# Mutating an antibody against a Fodinibius TIGR03067 protein

The target is a TIGR03067 domain-containing protein from Fodinibius.

Target sequence: MKYLILLLVCVAVSCQSNDQRLEEGRWIGSLSPMSHPDMENPVAYAVSYNENDELEIILIGPSGDPIQTRKPELKADTLTFSFKEPEEQVFLNCKLVREQSAFSGKCTDMEGKWAQFTMNPPQ

Starting antibody Fv, with heavy (HC) and light (LC) chains each numbered sequentially: VH: EVKLVESGGGLVKLGGSLKLSCAASGFTFSDYRMSWVRQTPEKRLELVAAIARSGGYTYYPDTVKGLFTISRDNAKNTLYLQMSRLKSEDTALYYCTRIYSDLGFFSIIDYWGQGTSVTVSS VL: DIVLTQSTSSLSASLGDRVTITCRASQDIFKNLSWYQQRPDGTVKLLIYYASYLESGVPSRFSGSGSGTDYSLTITNLEQEDIATYFCQQSLWGPPFTFGGGTKLEIK

Folding the sequences together gives this model.
């Protein structure tokens, strides 16, 4: 009874709040470059909110090197951010769309090259 | 035809310096990352430096960091390796290599030069 | 750094044979493994990338397989020109690229 009542109360308010916020923590996914879509290279995302309640996302590759994203923003079911790939010095603009609790979509450079990214919530 | 031609190898004394060059042709040089890979007398292969297309990012393993400097001149289609304070462990065949990269998330060495020999003697 | 181990340093085989060369990584490299042929004259050529993709111009008697930490290169119908040293190499999300110790293939 206690948890059922909390779920019913939270559904009206907490689900709307949760839909507008990403769960903080380590999100895990994969990337597939356009040229080889059957590749599945690992990527992680450190998701947090700063003292001004602004979304922050850090990309983490398999070697553990962090990449700070720029202007991460969640509007409805669409997560957008950009980042500079450090080895190529190329800016990528990312648009990931929510599919249930996960996100997927493309990160694209200025020349139209892209990679598919997936982003799955923490356990 | 992709060609990578190394030069500047030779005999050098302990603590000395040497500058290697790699002349590139047959492709748009500025579209590719480049690296130097060396083969020791024991036949082991080691990456010693890598450089982004623009030259804006470089990588060195700890063994040569602060001692080797990779650079490129995209107008001359030339890759360089400046080596200083050379040790006996730096004796090797040095290969110029081309890296195909797709946004940095997928990278392979797809072409190798013939190598230039460096011998560090006491 | 990711360590690649080729447990066999030297291998002898006859013309027409099938040979398999192995490479083990110290951690999962998610199929980001390439195979290179170094001929006796020092010429180095890419054979296989992403564990199993055959590079353009490489004979189909070369094939690669593996996942996780365990990878292999198979050569069928061994020919005289296949006398070389074979190196595996990993490039999981850029440098450092690390190499196996090599497997020298000789014809009996």
């Amino acid at each position: 009874m206690k948890y059922l009542i909390l779920l019913l109360v939270c559904v009206a308010v907490s689900c709307q709040s949760n839909d507008q916020r990403l769960e903080e923590g380590r999100w895990i996914g994969s990337l597939s470059p356009m040229s080889h879509p059957d590749m599945e290279n690992p990527v992680a995302y450190a998701v947090s909110y700063n003292e001004n309640d602004e979304l922050e996302i850090i990309l983490i590759g398999p070697s553990g090197d962090p990449i700070q994203t720029r202007k991460p923003e969640l509007k409805a079911d669409t997560l957008t951010f950009s980042f500079k790939e450090p080895e190529e010095q190329v800016f990528l603009n990312c648009k990931l769309v929510r599919e249930q609790s996960a996100f997927s979509g493309k990160c694209t450079d200025m020349e139209g090259k892209w990679a598919q990214f997936t982003m799955n919530p923490p356990q | 035809e992709v060609k990578l031609v190394e030069s500047g190898g030779g005999l050098v004394k302990l603590g000395g310096s040497l500058k290697l060059s790699c002349a590139a042709s047959g492709f748009t040089f500025s579209d590719y990352r480049m690296s130097w890979v060396r083969q020791t007398p024991e036949k082991r292969l080691e990456l010693v430096a890598a450089i982004a297309r623009s030259g804006g990012y470089t990588y060195y393993p700890d063994t040569v960091k602060g001692l080797f400097t990779i650079s490129r001149d995209n107008a001359k289609n030339t890759l360089y390796l400046q080596m200083s304070r050379l040790k006996s462990e730096d004796t090797a065949l040095y290969y110029c290599t081309r890296i195909y990269s797709d946004l940095g998330f997928f990278s392979i060495i797809d072409y190798w030069g013939q190598g230039t020999s460096v011998t560090v003697s006491s | 750094d990711i360590v690649l181990t080729q447990s066999t340093s030297s291998l002898s085989a006859s013309l027409g044979d099938r040979v398999t060369i192995t490479c083990r990584a110290s951690q999962d490299i998610f199929k980001n493994l390439s195979w290179y042929q170094q001929r006796p004259d020092g010429t180095v050529k890419l054979l296989i990338y992403y564990a199993s993709y055959l590079e353009s111009g490489v004979p189909s008697r070369f094939s690669g397989s593996g996942s996780g930490t365990d990878y292999s290169l198979t050569i069928t119908n061994l020919e005289q020109e296949d006398i070389a040293t074979y190196f595996c190499q990993q490039s999981l999300w850029g440098p450092p690229f690390t190499f196996g110790g090599g497997t020298k293939l000789e014809i009996k």

All structures and effects on binding here are computed rather than measured, and reflect how a prediction model judges the interface.

## Trial 1: HC S107N

HC S107 sits in CDR-H3 and has no stable contact with the target. Replacing it with asparagine is predicted to leave binding about the same, so the parent stays. The new side chain doesn't engage the target either, while neighboring HC F106 loses touch with target H36.

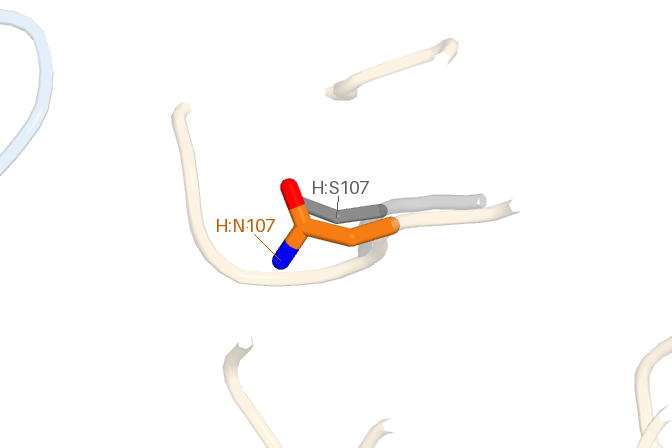
HC S107N, with the old side chain in gray and the new one in orange; target residues, blue in these close-ups, are too distant to appear. Only one of the repeated predictions is pictured each time, with dashes for its possible hydrogen bonds; the text goes by what most predictions agree on, which may be fewer bonds.

## Trial 2: HC L103H

HC L103, also in CDR-H3, rests against target L92, D109, K113 and W114. Histidine here makes no real difference to predicted binding and is not kept. It hydrogen bonds to target D109 and still touches K113, but gives up target L92 and W114. The polar gain may roughly offset the lost hydrophobic contact.

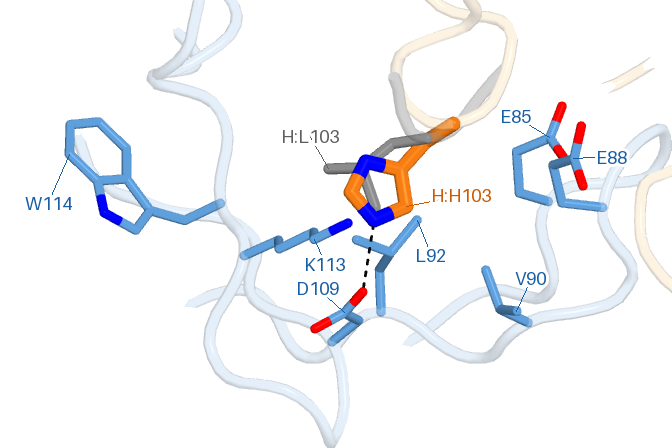
HC L103H among target L92, D109, K113 and W114.

## Trial 3: LC S91K and W93S

Both mutations fall in CDR-L3, where LC S91 makes no lasting contact and LC W93 lies against target V43, G61 and P62. The pair is predicted to improve binding and becomes the new parent.

LC K91 forms a salt bridge with target E87, while the small LC S93 keeps only target P62. Adding a positive charge beside the acidic E85–E88 stretch of the target is the likely benefit, though this trial can't separate the two mutations.

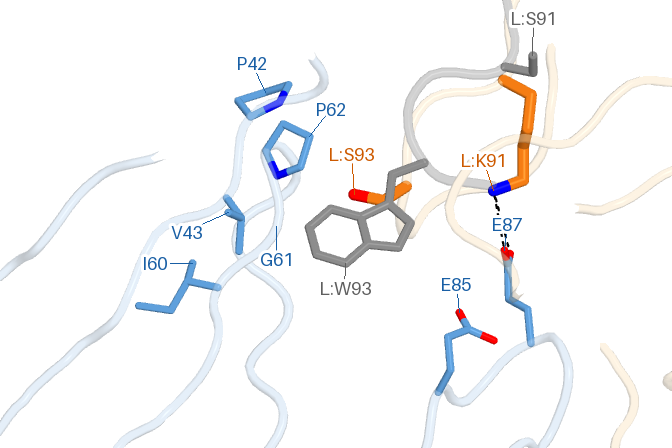
LC S91K and W93S near target V43, G61, P62 and E87.

## Trial 4: HC Y100F and LC L92K

HC Y100 in CDR-H3 only grazes target S35, and LC L92 in CDR-L3 leans on target P62. Together, the mutations are predicted to impair binding, and both are dropped.

HC F100 has no regular contact, and LC K92 hardly reaches target P62, although LC S93 now touches target S63. A charged lysine is probably a poorer partner than leucine for a proline ring, but losing the tyrosine hydroxyl could also matter.

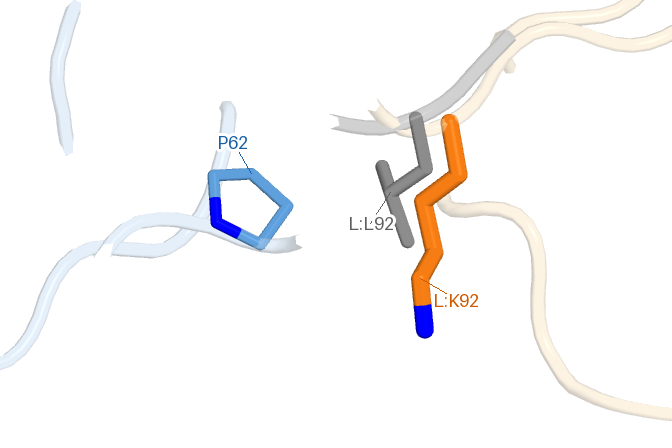
LC L92K beside target P62.

## Trial 5: LC Y50I

LC Y50 in CDR-L2 contacts target M39 and hydrogen bonds to the backbone of target E40. Predicted binding holds steady with isoleucine, and the parent keeps its tyrosine. Isoleucine can't make the hydrogen bond, but it retains target M39 and adds H36, which may compensate.

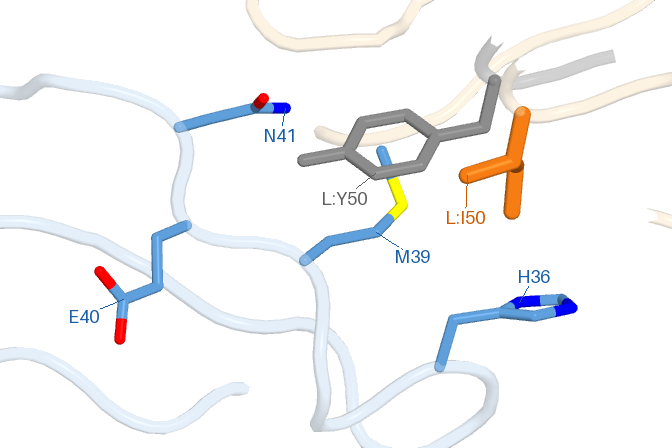
LC Y50I with target H36, M39, E40 and N41.

## Trial 6: HC S107N

The mutation from trial 1 returns, now on a parent carrying LC K91 and S93. HC S107 still has no stable target contact. This time asparagine is predicted to improve binding, and it is carried forward.

The contacts don't explain why. HC N107 stays clear of the target, LC Y49 no longer rests on target H36, and LC S93 leaves target P62. An indirect effect on loop shape is possible.

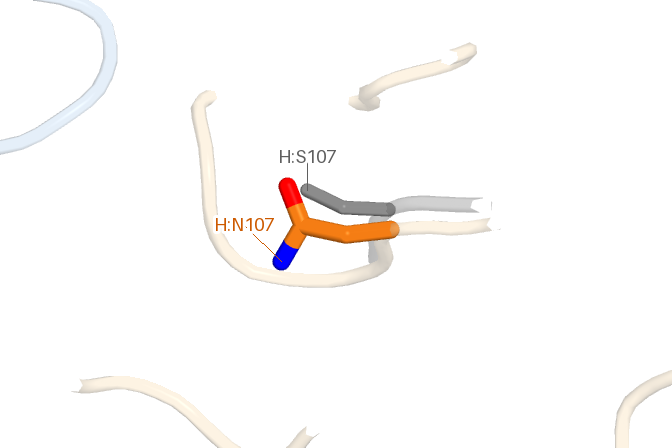
HC S107N, with no target residue near enough to draw.

## Trial 7: LC K91Y

LC K91 holds the salt bridge to target E87. Swapping it for tyrosine is predicted to impair binding sharply, so the lysine stays.

Tyrosine finds no lasting partner, and LC S93 loses a backbone hydrogen bond to target S63. Neither serine nor tyrosine engages target E87 from position 91, which suggests that lysine's charge and reach are what count.

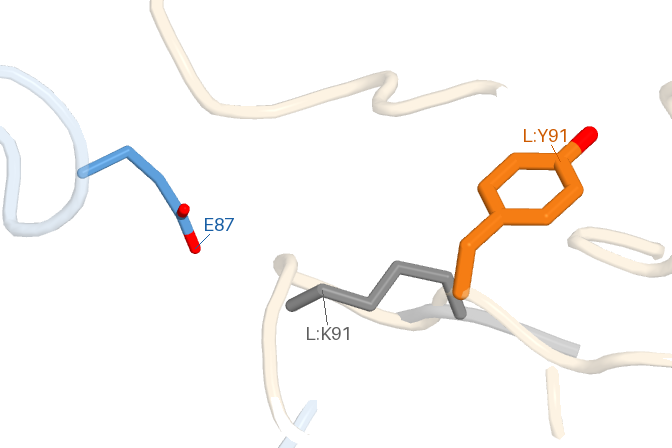
LC K91Y next to target E87.

## Trial 8: HC G104S and LC S93W

HC G104 in CDR-H3 just brushes target E85 and E88, and LC S93 makes its backbone hydrogen bond to target S63. Adding the serine and restoring the tryptophan leaves predicted binding essentially unchanged, so neither is adopted here.

HC S104 hydrogen bonds to target E85 and touches E87. LC W93 spreads across target L31, N41, V43, G61, P62 and I67, and hydrogen bonds to the P42 backbone. Meanwhile, target E88 trades HC S101 for HC A52 and R53, and HC L103 loses target L92. These losses may cancel the gains.

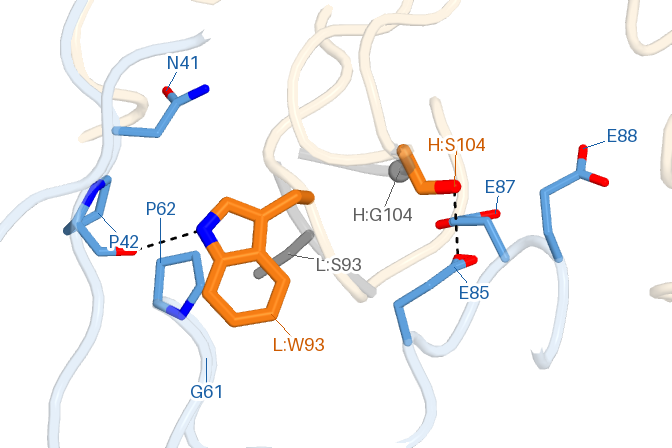
HC G104S and LC S93W near target N41, P42, P62, E85 and E87.

## Trial 9: HC R33M and G104F

HC R33 in CDR-H1 lies against target E87 and forms a salt bridge with E88, while HC G104 skims target E85 and E88. The prediction is that this pair impairs binding, and it is discarded.

HC M33 loses the salt bridge and scarcely meets target E87. HC F104 reaches target L31, F83, E85, L92 and F117, but HC F105 already uses that largely hydrophobic pocket and now loses target L92. The missing charge, competition between the rings, or both could be responsible.

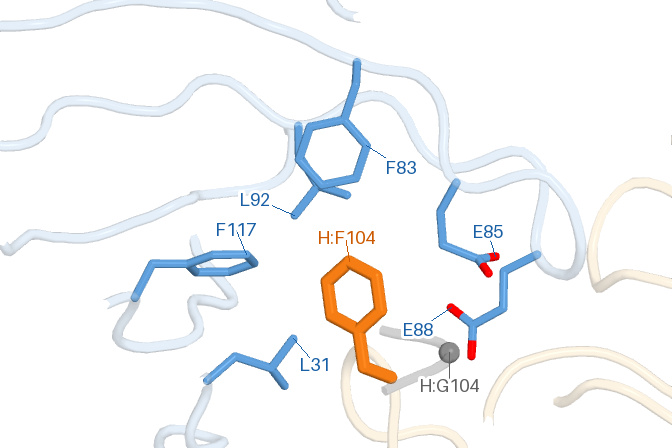
HC G104F among target L31, F83, E85, L92 and F117.

## Trial 10: HC L103F, HC G104S and LC S93W

This trial combines the mutations of trial 8 with phenylalanine at HC L103, which contacts target L92, D109, K113 and W114. No clear change in binding is predicted, and the parent stands.

HC F103 keeps the leucine's partners and picks up target A115, which HC F105 loses. HC S104 and LC W93 behave much as before. With leucine, histidine and phenylalanine faring alike, HC position 103 seems tolerant.

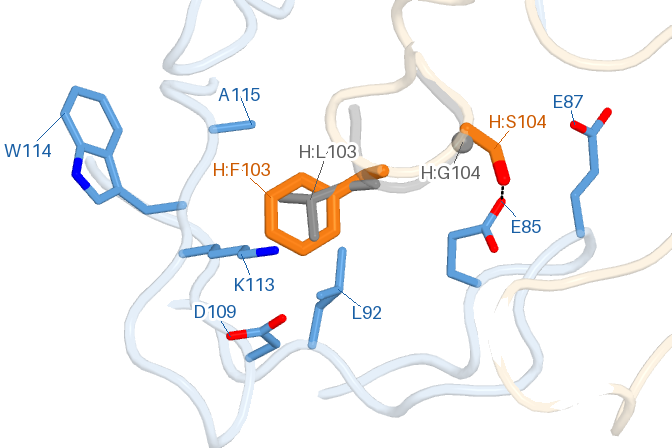
HC L103F and G104S near target E85, L92, D109, K113, W114 and A115.

## Trial 11: HC Y57R, D102W and F106M

HC Y57 in CDR-H2 lies along target E87 and Q89. In CDR-H3, HC D102 touches target P33 and hydrogen bonds to S35, and HC F106 contacts target H36 and M39. These mutations are predicted to impair binding severely, and none is kept.

HC R57 makes only glancing contact, with no salt bridge despite the nearby glutamate. HC W102 keeps target P33 but loses the hydrogen bond, and HC M106 shifts to target P33, M39 and N41. HC S101 also lets go of target E88. The damage may be spread over several of these sites.

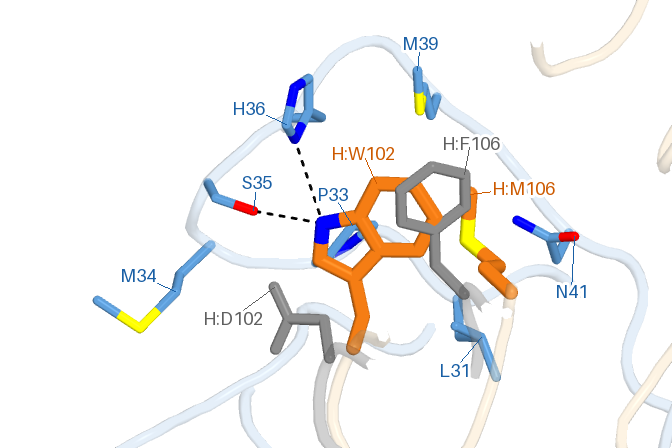
HC D102W and F106M near target P33, S35, H36, M39 and N41.

## Trial 12: HC Y57L and LC G94E

HC Y57 contacts target E87 and Q89, and LC G94 in CDR-L3 sits at the fringe of target D65 and E87. The result is a large predicted impairment of binding, so the parent is unchanged.

HC L57 keeps target E87 but loses Q89. LC E94 makes a backbone hydrogen bond to target E87, yet also brings its own negative charge close to that glutamate. Repulsion is a plausible cause, as is the loss of the tyrosine ring or of glycine's flexibility.

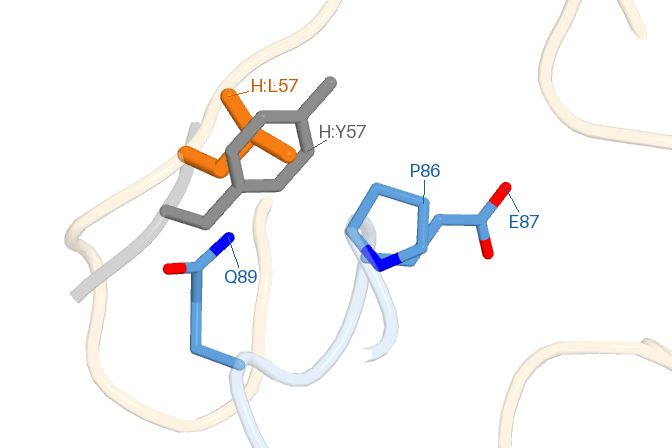
HC Y57L with target P86, E87 and Q89.

## Trial 13: HC G104K, LC F30S and LC S93K

HC G104 lightly touches target E85 and E88, LC F30 in CDR-L1 rests on target P42 and P62, and LC S93 hydrogen bonds through its backbone to target S63. Changing all three is predicted to impair binding heavily, and the set is rejected.

The modelled complex is too uncertain to read contacts from. Removing an aromatic ring from the target's prolines could contribute, but no single mutation can be blamed.

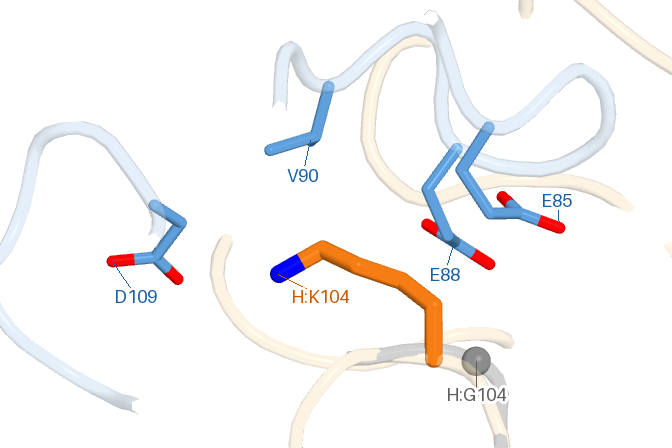
HC G104K in an uncertain placement near target E85, E88, V90 and D109.

## Trial 14: HC G104S, LC S93W and LC P95L

Here the pair from trial 8 is joined by a mutation at LC P95, a CDR-L3 residue in only marginal contact with target E87. The combination is predicted to improve binding, and all three mutations enter the parent.

HC S104 again hydrogen bonds to target E85, LC W93 regains its broad footprint, and LC L95 settles against target P62 and S63. Since only P95L distinguishes this design from trial 8, it appears to tip the balance in this background. Leucine may cover the target loop better, or removing proline may let CDR-L3 adjust.

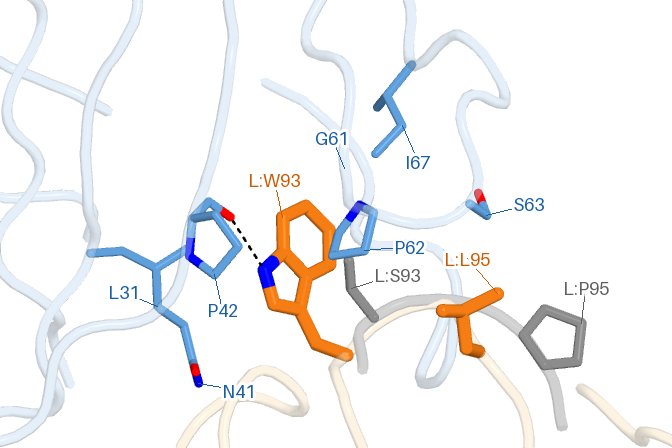
LC S93W and P95L against target L31, N41, P42, G61, P62, S63 and I67.

## Trial 15: HC S104R

HC S104 hydrogen bonds to target E85. Arginine is predicted neither to improve nor to impair binding, so serine remains.

HC R104 forms salt bridges with target E88 and D109 and lies against E85 and V90. The site evidently has room for a long, positive side chain, but the cost of ordering it and stripping away water may absorb the benefit.

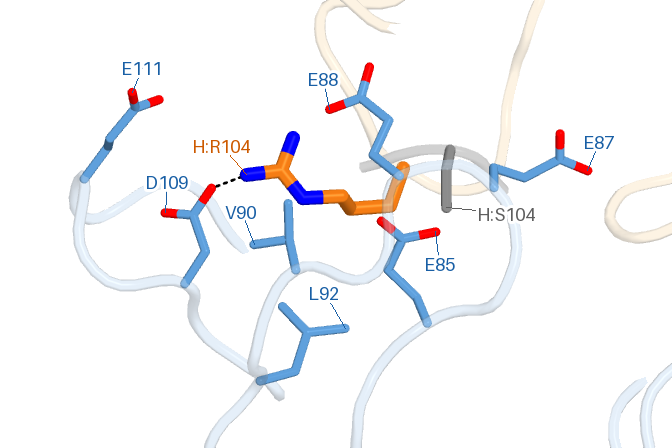
HC S104R among target E85, E88, V90 and D109.

## Trial 16: LC F30L and G94Q

LC F30 sits on target P42, and LC G94 now makes a backbone hydrogen bond to target E87. Mutating both is predicted to impair binding greatly, and the parent is retained.

LC L30 touches target E40, N41 and P42. LC Q94 gives up target E87 for hydrogen bonds to S63 and the D65 backbone. Farther away, HC L103 loses target D109, W114 and A115, so the new local contacts may come at the cost of the overall fit.

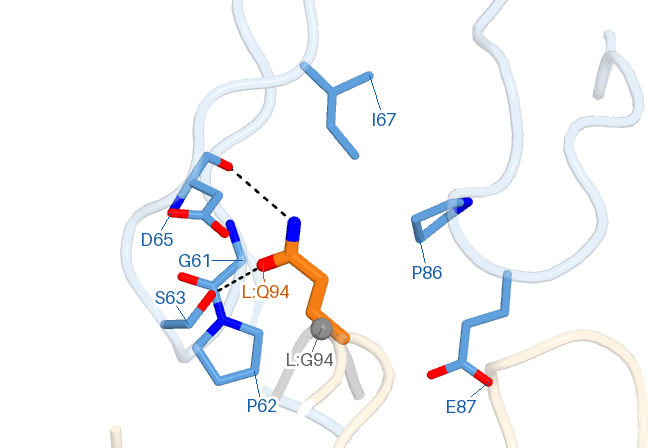
LC G94Q near target P62, S63, D65 and E87.

## What this target wants from a binder

The best design comes from trial 14 and is predicted to bind far better than the start, with a confidently modelled interface. It carries HC G104S and S107N and LC S91K and P95L, with LC W93 restored.

Final sequence: VH: EVKLVESGGGLVKLGGSLKLSCAASGFTFSDYRMSWVRQTPEKRLELVAAIARSGGYTYYPDTVKGLFTISRDNAKNTLYLQMSRLKSEDTALYYCTRIYSDLSFFNIIDYWGQGTSVTVSS VL: DIVLTQSTSSLSASLGDRVTITCRASQDIFKNLSWYQQRPDGTVKLLIYYASYLESGVPSRFSGSGSGTDYSLTITNLEQEDIATYFCQQKLWGLPFTFGGGTKLEIK

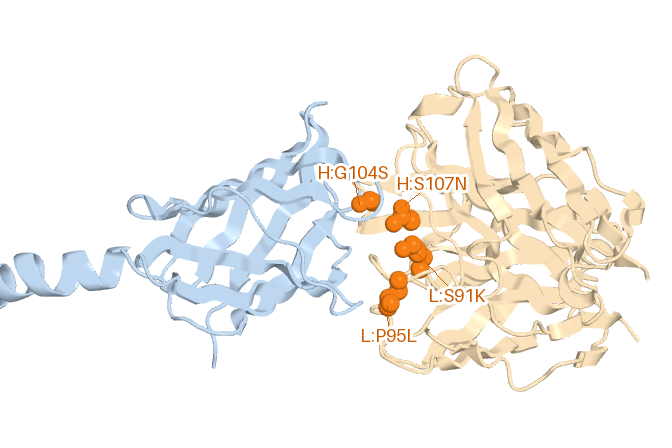
The final complex, with the target in pale blue, the binder in pale orange and side chains that differ from the start as orange spheres.

The predictions favor positive charge placed to reach target E87 and E88. LC K91 has the clearest support, and HC R33 and R53 add salt bridges, with HC Y57 alongside. Extra charge is not automatically useful: at HC 104, a serine bonded to target E85 does as well as arginine.

They also favor hydrophobic cover around target P42 and P62, supplied by LC F30, L92, W93 and L95. HC F105, never mutated, fills the pocket of target L31, F83, L92 and F117. HC D102 bonds to target S35, while HC F106 and LC Y49, Y50 and Y53 surround target M39. HC 103 accepts leucine, histidine or phenylalanine, and LC 50 accepts isoleucine. HC N107 helps in one background, for reasons the contacts don't reveal.

Above all, the predictions argue against losing the LC K91 salt bridge. Every trial that replaces HC Y57, LC F30 or LC G94 also fares much worse, though always with other mutations present. On similarly mixed evidence, they disfavor an acid near target E87, lysine at LC 92, and a second ring crowding the HC F105 pocket.